# Editing a nanobody against a bacterial DUF6883 protein

This site on a bacterial DUF6883 domain-containing protein mixes lysines and arginines with aromatic and aliphatic side chains. A binder must cover the nonpolar surface while paying for any water it strips from the neighboring charges. Here the binder is a nanobody, with three variable loops (CDR1 to CDR3) on a framework. All structures and binding outcomes come from computer models, and none is measured.

Target sequence: MKLPHADRLEIPKAKVVEYLLSSTHRAGRGKAGFFSAFGFQVSSWEALADALRQQARDNAVTLSEDTPFGTRYVIEGPLAASNGRQLQVRTVWFIDEGGQVPRFVTAYPLKRRMP

Starting nanobody: EVQLVESGGGLVQPGGSLRLSCAASGRIFSIVETGWFRQAPGQEREFVALITDDGGYTDYSDSAKGRFTISRDNAKNTVYLQMNSLKPEDTGVYFCAARGRDGVDYDYWGQGTQVTVSS

Folding the sequences together gives this model.
Amino acid sequence: MKLPHADRLEIPKAKVVEYLLSSTHRAGRGKAGFFSAFGFQVSSWEALADALRQQARDNAVTLSEDTPFGTRYVIEGPLAASNGRQLQVRTVWFIDEGGQVPRFVTAYPLKRRMP
Amino acid sequence: EVQLVESGGGLVQPGGSLRLSCAASGRIFSIVETGWFRQAPGQEREFVALITDDGGYTDYSDSAKGRFTISRDNAKNTVYLQMNSLKPEDTGVYFCAARGRDGVDYDYWGQGTQVTVSS
């Protein structure tokens, strides 16, 4: 199953600039270090936003969870950095009840699982 | 609304251990991340550790790494901070906080629990 309405993904600039890429966010520094090591920068935040959209389009939904307010979707798979490297990440999206726009919730690196 | 209640603080000698608990109630399905912060007298509140709602990502401040472990029990809607090898500089009020699905920063805060590390 693919994320519904994947052509309409919404990623608020603030979540990218002020959280995922912010070295000064009080809880986001680890994520910022992770994404910056793969070449993502605040000055070109759209590159990370576009990579997150592409990751969500290219990979199957790993988990969906219905709530009274909508559906949460979890997508695990590679995210392509501009330097050709690939990161294994989890992205989380939410579609409000009755809505047609998947809204970005969060993203973080996946830990390698042992066989 | 989300309510967070911390417990487990107290007085402990240097080198000792404490486990803090943060019980969440209310609209807990909107929580995507829970963290611990601490504040010493005259200081700003500082980040200690975080865990995502699914447990798939954790992070720690430099001062906590190697000594503190954050964990969660989904059945109890509770997040824990296991603090080992405690030092006097760990003294402060420890706050549990949560970030909601639509938040960039932490929107929900507990009242805090005092941790005192002193001989």

Residues are numbered sequentially along each chain, without an antibody numbering scheme. Each trial edits the best nanobody so far, called the baseline, and is compared with it.

Trial 1. D54Y/R99W/R101W/V104H puts rings into CDR2 and CDR3. On the target, the binder's Asp54 pairs with Arg90, Arg99 hydrogen-bonds to Tyr19, Arg101 lies against Phe94 and Val105, and Val104 meets the helix around Lys15. The variant ranks lower and is set aside. Both tryptophans keep the old packing partners and His104 bonds to target Glu18, but Tyr54 gives up the salt bridge and a hydrogen bond to target Tyr108. Those losses may outweigh the added packing.

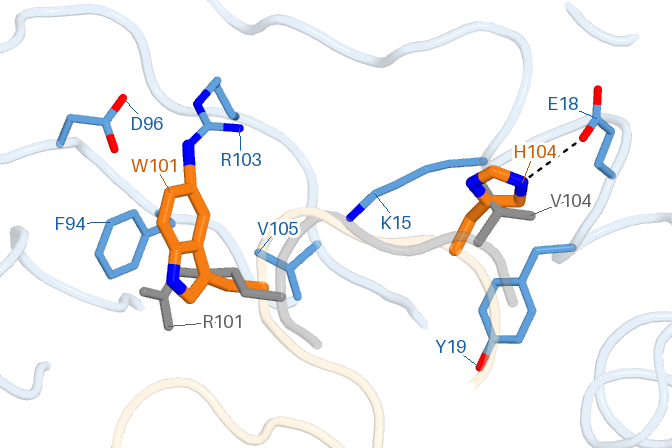
R101W and V104H near target Lys15, Glu18, Phe94 and Arg103, with old side chains gray, new ones orange and target residues blue. In every panel, a dashed line is a polar contact in that particular model; some don't hold up in repeat predictions, and the text doesn't count them.

Trial 2. E33Q/G56S/R99I/R101L replaces the same arginines, along with Glu33, which bonds to target Tyr19 and Lys31, and Gly56, which grazes target Arg90. Predicted binding is essentially unchanged, and the baseline stays. Gln33 hydrogen-bonds to both former partners, Ser56 bonds to Arg90, Ile99 meets target Ala27, and Leu101 still covers target Phe94 and Val105. These substitutes plausibly make up for the lost salt bridge to Lys31.

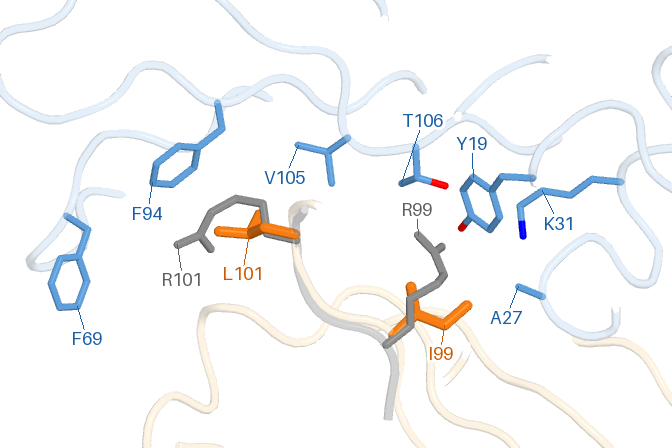
R101L and R99I beside target Tyr19, Ala27, Phe94 and Val105.

Trial 3. E33L/G56S/R99I/G100L again removes the bonds from binder Glu33 and Arg99 to target Tyr19, and replaces two glycines that make little contact. By the model, the variant is far less likely to bind, and it is dropped. No reliable binding arrangement emerges. Since G56S and R99I are tolerated in trial 2, suspicion falls on lost polarity at position 33 or lost flexibility at 100.

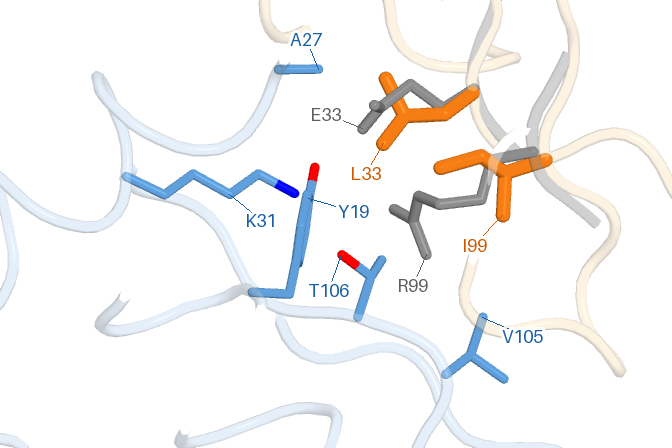
R99I and E33L overlaid on the baseline pose, near target Tyr19, Ala27 and Lys31.

Trial 4. F29Y/G56N/D105M/Y106G alters binder Gly56 together with Phe29, Asp105 and Tyr106, which meet target Phe69, Arg26 and Ala27, respectively. The combination is computed to be strongly unfavorable and is not kept. Tyr29 retains its partner and Asn56 remains peripheral, but Met105 trades the Arg26 salt bridge for contact with Ala27, and Gly106 holds nothing. A looser grip on this target loop is the likely cost.

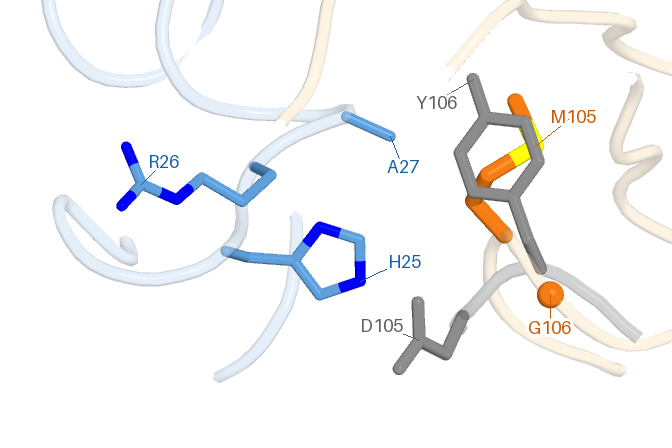
D105M and Y106G beside target His25, Arg26 and Ala27.

Trial 5. V32D places an acid in CDR1, where valine rests against target Val105. The edit is expected to enhance affinity and enters the baseline. Asp32 touches target Val105 and Thr106, while binder Asp53 loses its salt bridge to target Arg72. Asp32 forms no salt bridge with the target, so the contacts explain little. It may improve the charge balance where an arginine-bearing binder meets a basic surface.

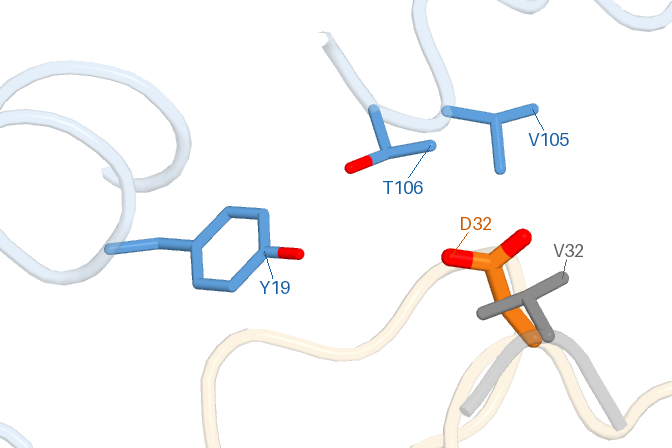
V32D near target Tyr19, Val105 and Thr106.

Trial 6. L50M exchanges the CDR2 leucine lying against target Ala27 for a more flexible side chain. The variant ranks about level with the baseline, so leucine stays. Met50 touches the same alanine, suggesting that this small contact is indifferent to the change in shape.

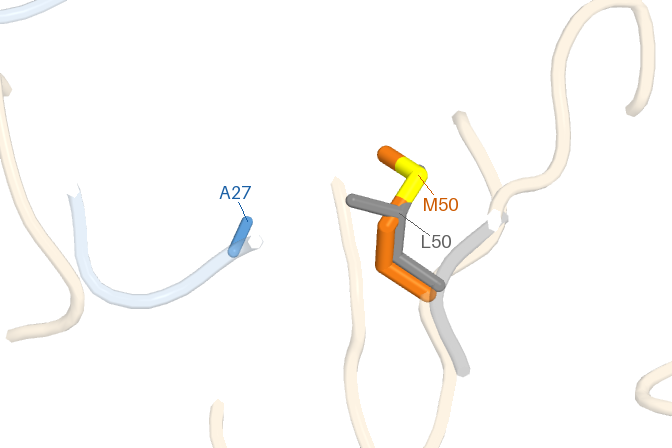
L50M beside target Ala27.

Trial 7. L50Q/D59N makes that Ala27 contact polar and neutralizes binder Asp59, which now only brushes target Gly30. Predicted binding is improved, and both edits are carried forward. Gln50 largely withdraws from Ala27, while Asn59 hydrogen-bonds to that residue's backbone and binder Asp105 gains a bond to target His25. Amides can donate hydrogen bonds as well as accept them, which may suit this loop, but neither edit is tested alone.

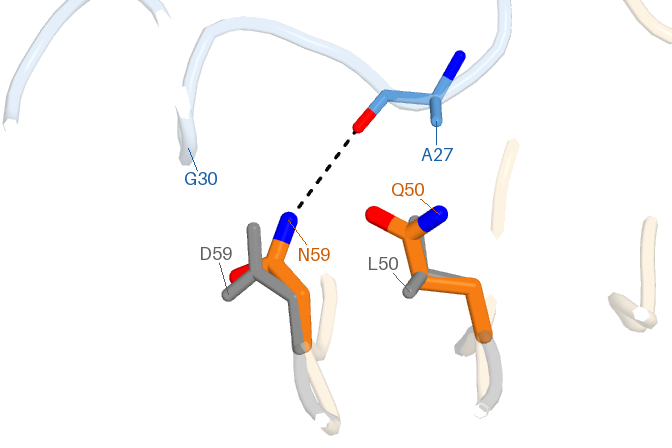
D59N and L50Q near target Ala27 and Gly30.

Trial 8. E33D/T52V/D54F/R99G shortens binder Glu33 and Arg99, both partners of target Tyr19. It also replaces Thr52, which leans on target Tyr108, and Asp54, now paired with target Arg72 and Arg90. The variant ranks far lower and is discarded. The model cannot place it with confidence. A shorter acid may fall short of its partners, and phenylalanine cannot replace salt bridges.

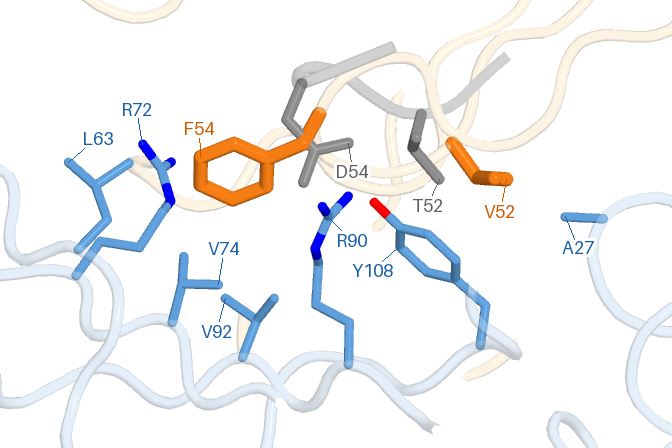
D54F and T52V near target Arg72, Arg90 and Tyr108.

Trial 9. D32V/G103S restores valine where Asp32 touches target Val105 and Thr106, and enlarges a glycine at the edge of target Lys15. Predicted binding is sharply reduced, so the baseline holds. Val32 keeps only Val105, Ser103 adds little, and binder Asp105 loses its hold on target His25. Undoing the gain from trial 5 is a plausible cause.

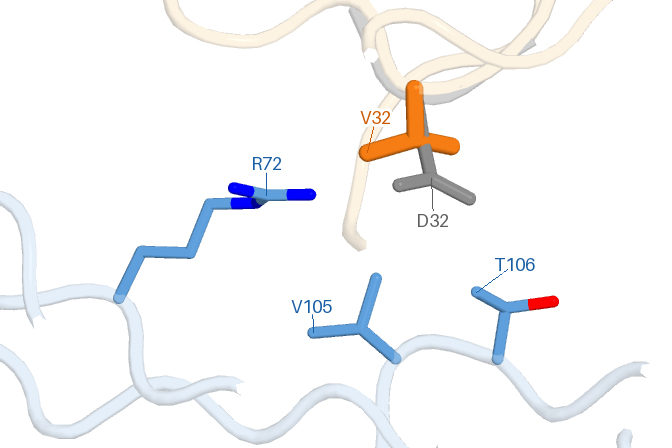
D32V near target Arg72, Val105 and Thr106.

Trial 10. F29T/D32V pairs the same reversion with removal of the binder ring that now rests on target Pro68. This pair is expected to reduce affinity greatly and is rejected. Thr29 finds no lasting contact, and Val32 again meets only target Val105. Threonine is probably too short to reach the target loop, though the reversion could account for the decline.

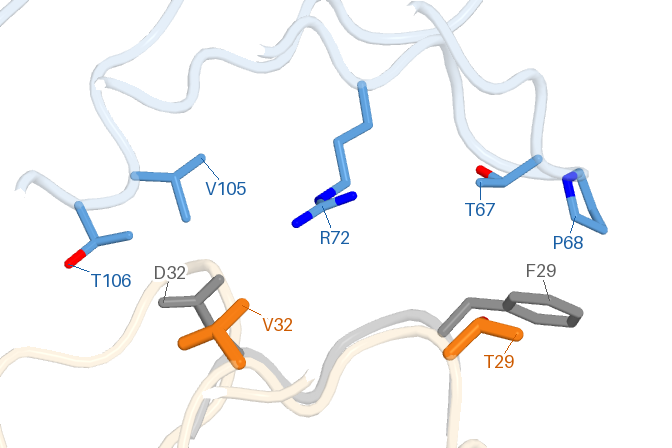
D32V and F29T near target Thr67, Pro68, Val105 and Thr106.

Trial 11. D32N/T52I/D54A/D105G removes the acids facing target Val105, Arg72 and Arg90, and His25, and enlarges binder Thr52 beside target Tyr108. The model finds binding much less likely, and the baseline is retained. Asn32 and Ile52 preserve some packing, but Ala54 forms no salt bridges and Gly105 loses contact. Binder Glu33 also loses its pairing with target Lys31. Shedding so much negative charge probably suits this basic site poorly.

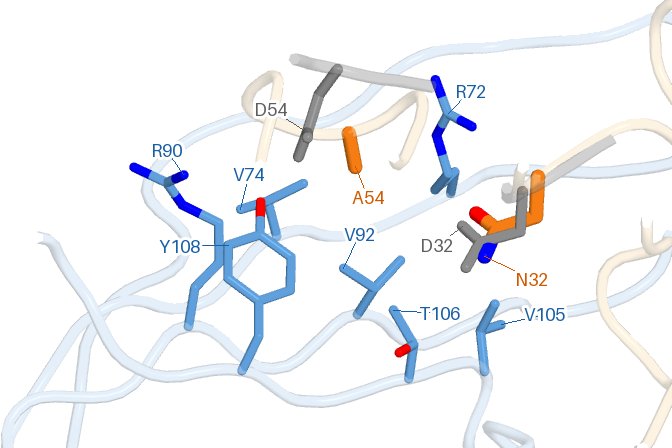
D54A and D32N near target Arg72, Arg90, Val105 and Tyr108.

Trial 12. D54M/R99K/D102P/V104A removes the salt bridges of binder Asp54 and the one from Asp102 to target Arg103, while changing two residues that touch target Tyr19. The set is computed to be highly unfavorable and is dropped. There is no dependable structure to inspect. Lost charge pairing could be responsible, as could proline's restriction of the CDR3 backbone.

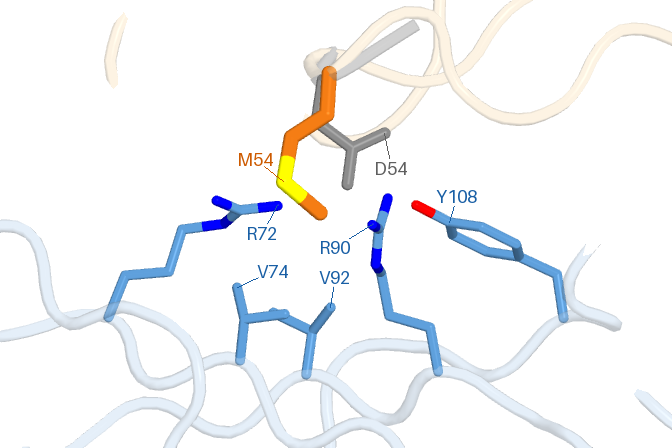
D54M overlaid on the baseline pose, near target Arg72, Arg90 and Tyr108.

Trial 13. D32V alone replaces the acid beside target Val105 and Thr106. It ranks far lower, so aspartate stays. Val32 loses Thr106, although binder Asp53 regains target Arg72. The reversion is therefore enough to explain trials 9 and 10. Such modest contact changes hardly account for the size of the effect, and charge balance in this particular baseline may matter more.

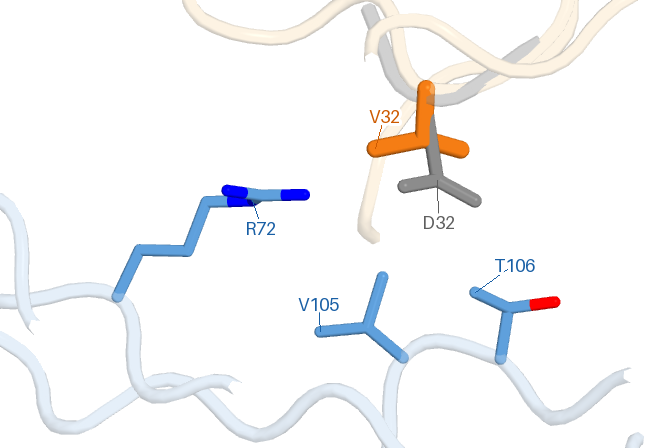
D32V with target Arg72, Val105 and Thr106.

Trial 14. F29S/D32I/E33L/R99I shrinks the ring on target Pro68 and makes three charged residues nonpolar opposite target Val105, Lys31 and Tyr19. Predicted binding is greatly reduced, and nothing is carried forward. The nanobody shifts position. Both isoleucines reach Tyr19, but Ser29 and Leu33 make only glancing contact, and framework Phe37 and Phe47 leave target Arg26 and Ala27. As in trial 3, losing the polar bonds of binder Glu33 may contribute.

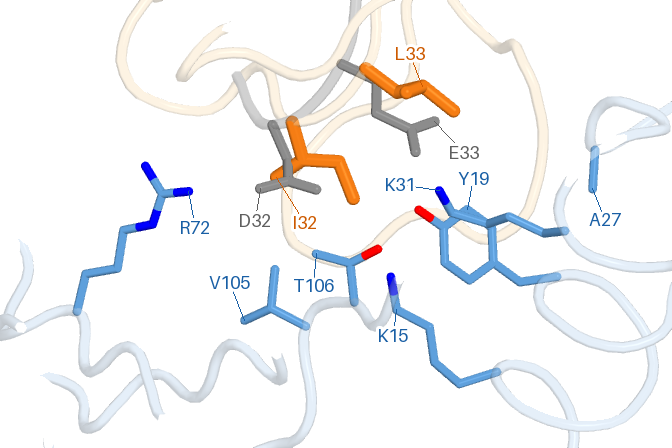
D32I and E33L near target Tyr19, Lys31 and Val105.

Trial 15. R27G/D32V/R99I/G100L combines the reversion beside target Val105 with removal of two binder arginines. Arg27 rests on target Phe69, while Arg99 bonds to target Tyr19 but lies near the like charge of target Lys15. Binder Gly100 has no stable partner. The variant ranks higher and becomes the baseline. Val32 now reaches both Val105 and Thr106 on the target, while Gly27, Ile99 and Leu100 make little or no contact. Binder Gly103 and Val104 engage Lys15, and Asp53 regains target Arg72. Removing positive charge may let CDR3 settle closer and make Asp32 unnecessary. R99I brings no gain in the combinations of trials 2, 3 and 14, however, so the credit belongs to the whole set.

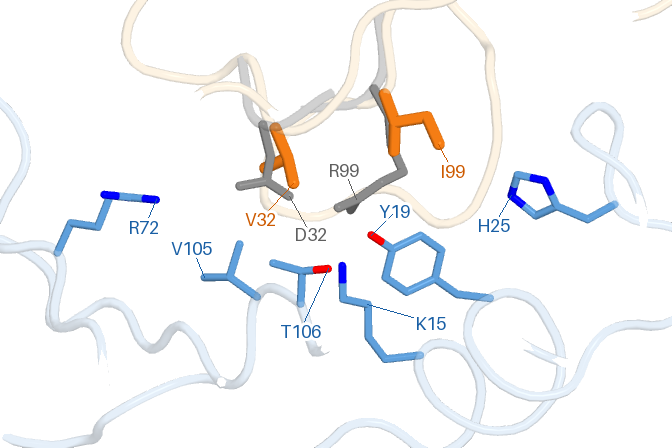
D32V and R99I near target Lys15, Tyr19, Val105 and Thr106.

Trial 16. F29Y adds a hydroxyl to the binder ring now lying across target Thr67, Pro68 and Phe69. Predicted binding is about the same, and phenylalanine is kept. Tyr29 covers the same residues, suggesting that the ring does the work and the hydroxyl adds little.

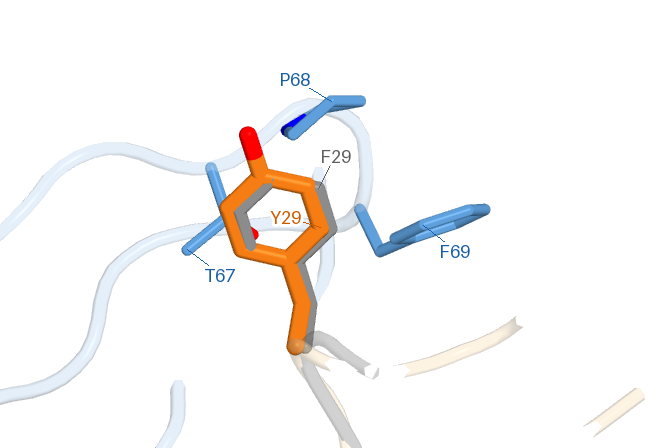
F29Y against target Thr67, Pro68 and Phe69.

Trial 17. T52M/D54Y/Y57F/Y106H changes three CDR2 residues around target Tyr108, plus the binder tyrosine against target His25 and Arg26. By the model, this design is much less likely to bind, and the baseline stands. Its position on the target is uncertain. Losing the salt bridges of binder Asp54 is again a candidate cause, though the other edits may contribute.

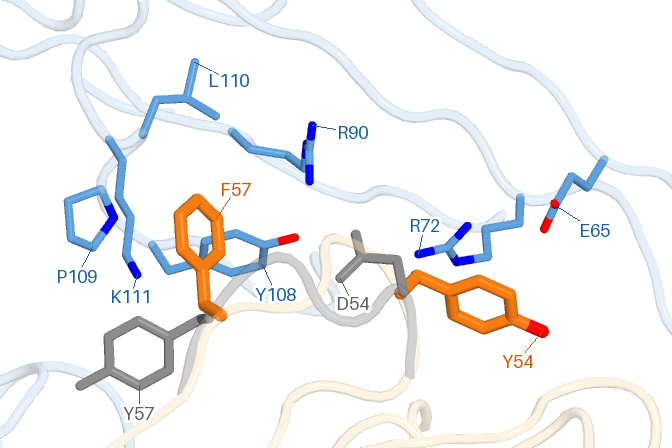
Y57F and D54Y overlaid on the baseline pose, near target Arg72, Arg90, Tyr108 and Pro109.

Trial 18. D53T removes a CDR2 acid that pairs with target Arg72. The edit is computed to be roughly neutral and is not adopted. Thr53 has no persistent contact. The salt bridge appears dispensable, perhaps because binder Asp54 already pairs with the same arginine.

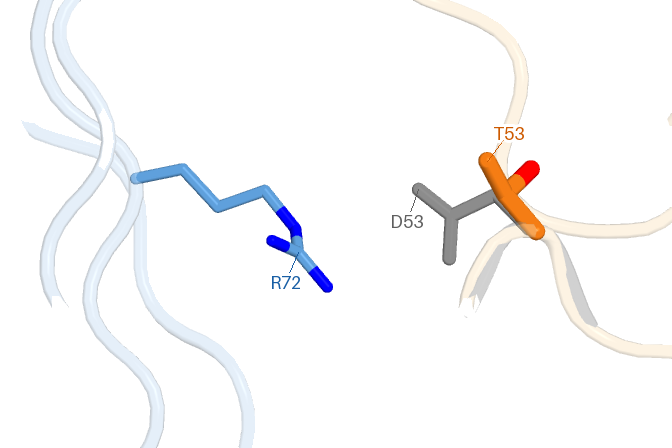
D53T beside target Arg72.

Trial 19. Y57M/D102H/G103A/Y106H replaces the binder ring spanning target Lys31, Tyr108 and Pro109, along with CDR3 residues that meet target Arg103, Lys15, His25 and Arg26. The variant ranks far below the baseline and is discarded. No trustworthy complex is predicted, so the cause is unresolved. Lost aromatic packing, a lost salt bridge and a less flexible loop are all plausible.

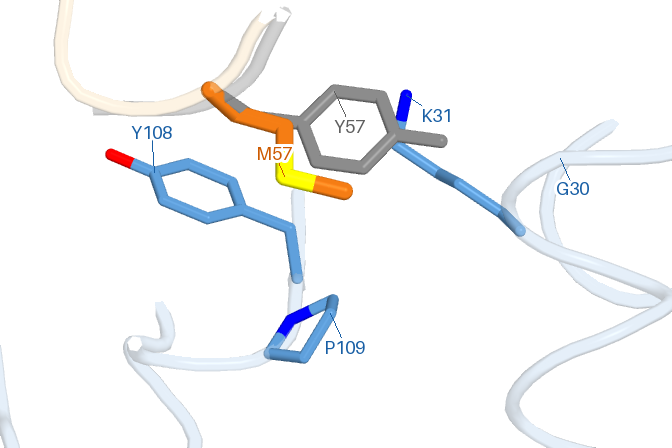
Y57M overlaid on the baseline pose, near target Gly30, Lys31, Tyr108 and Pro109.

The best design overall comes from trial 15. It carries R27G/L50Q/D59N/R99I/G100L, with position 32 back to its original valine. It ranks far higher than the starting nanobody, and its interface is predicted with confidence.

Final nanobody: EVQLVESGGGLVQPGGSLRLSCAASGGIFSIVETGWFRQAPGQEREFVAQITDDGGYTNYSDSAKGRFTISRDNAKNTVYLQMNSLKPEDTGVYFCAAILRDGVDYDYWGQGTQVTVSS

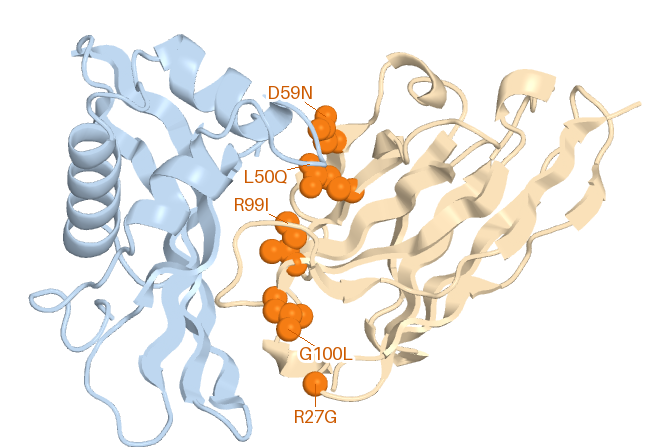
The final complex, with the target pale blue, the binder pale orange and side chains that differ from the start as orange spheres.

The predictions favor a binder that meets this target's basic and polar groups with well-placed acids. Binder Asp54 faces target Arg72 and Arg90, Glu33 faces target Tyr19 and Lys31, Asp102 faces target Arg103, and Asp105 faces target His25 and Arg26. Glutamine is tolerated at position 33 in one combination, and the acid at 53 is optional. The favored packing comes from an aromatic ring at binder position 29 on the target's Thr67 to Phe69 loop, Tyr57 over target Tyr108 and Pro109, Val104 against the target helix around Lys15, and Tyr106 beside target His25. Amides at binder positions 50 and 59 are favored as a pair.

The preference at binder position 32 depends on its surroundings: aspartate is favored while Arg27 and Arg99 remain, and valine works alongside R27G/R99I/G100L. The predictions argue against replacing Asp54 with a nonpolar or aromatic residue, putting leucine at 33, or stripping CDR3 of its acids and Tyr106. These warnings all come from combined edits, so the cost of each single change remains an inference.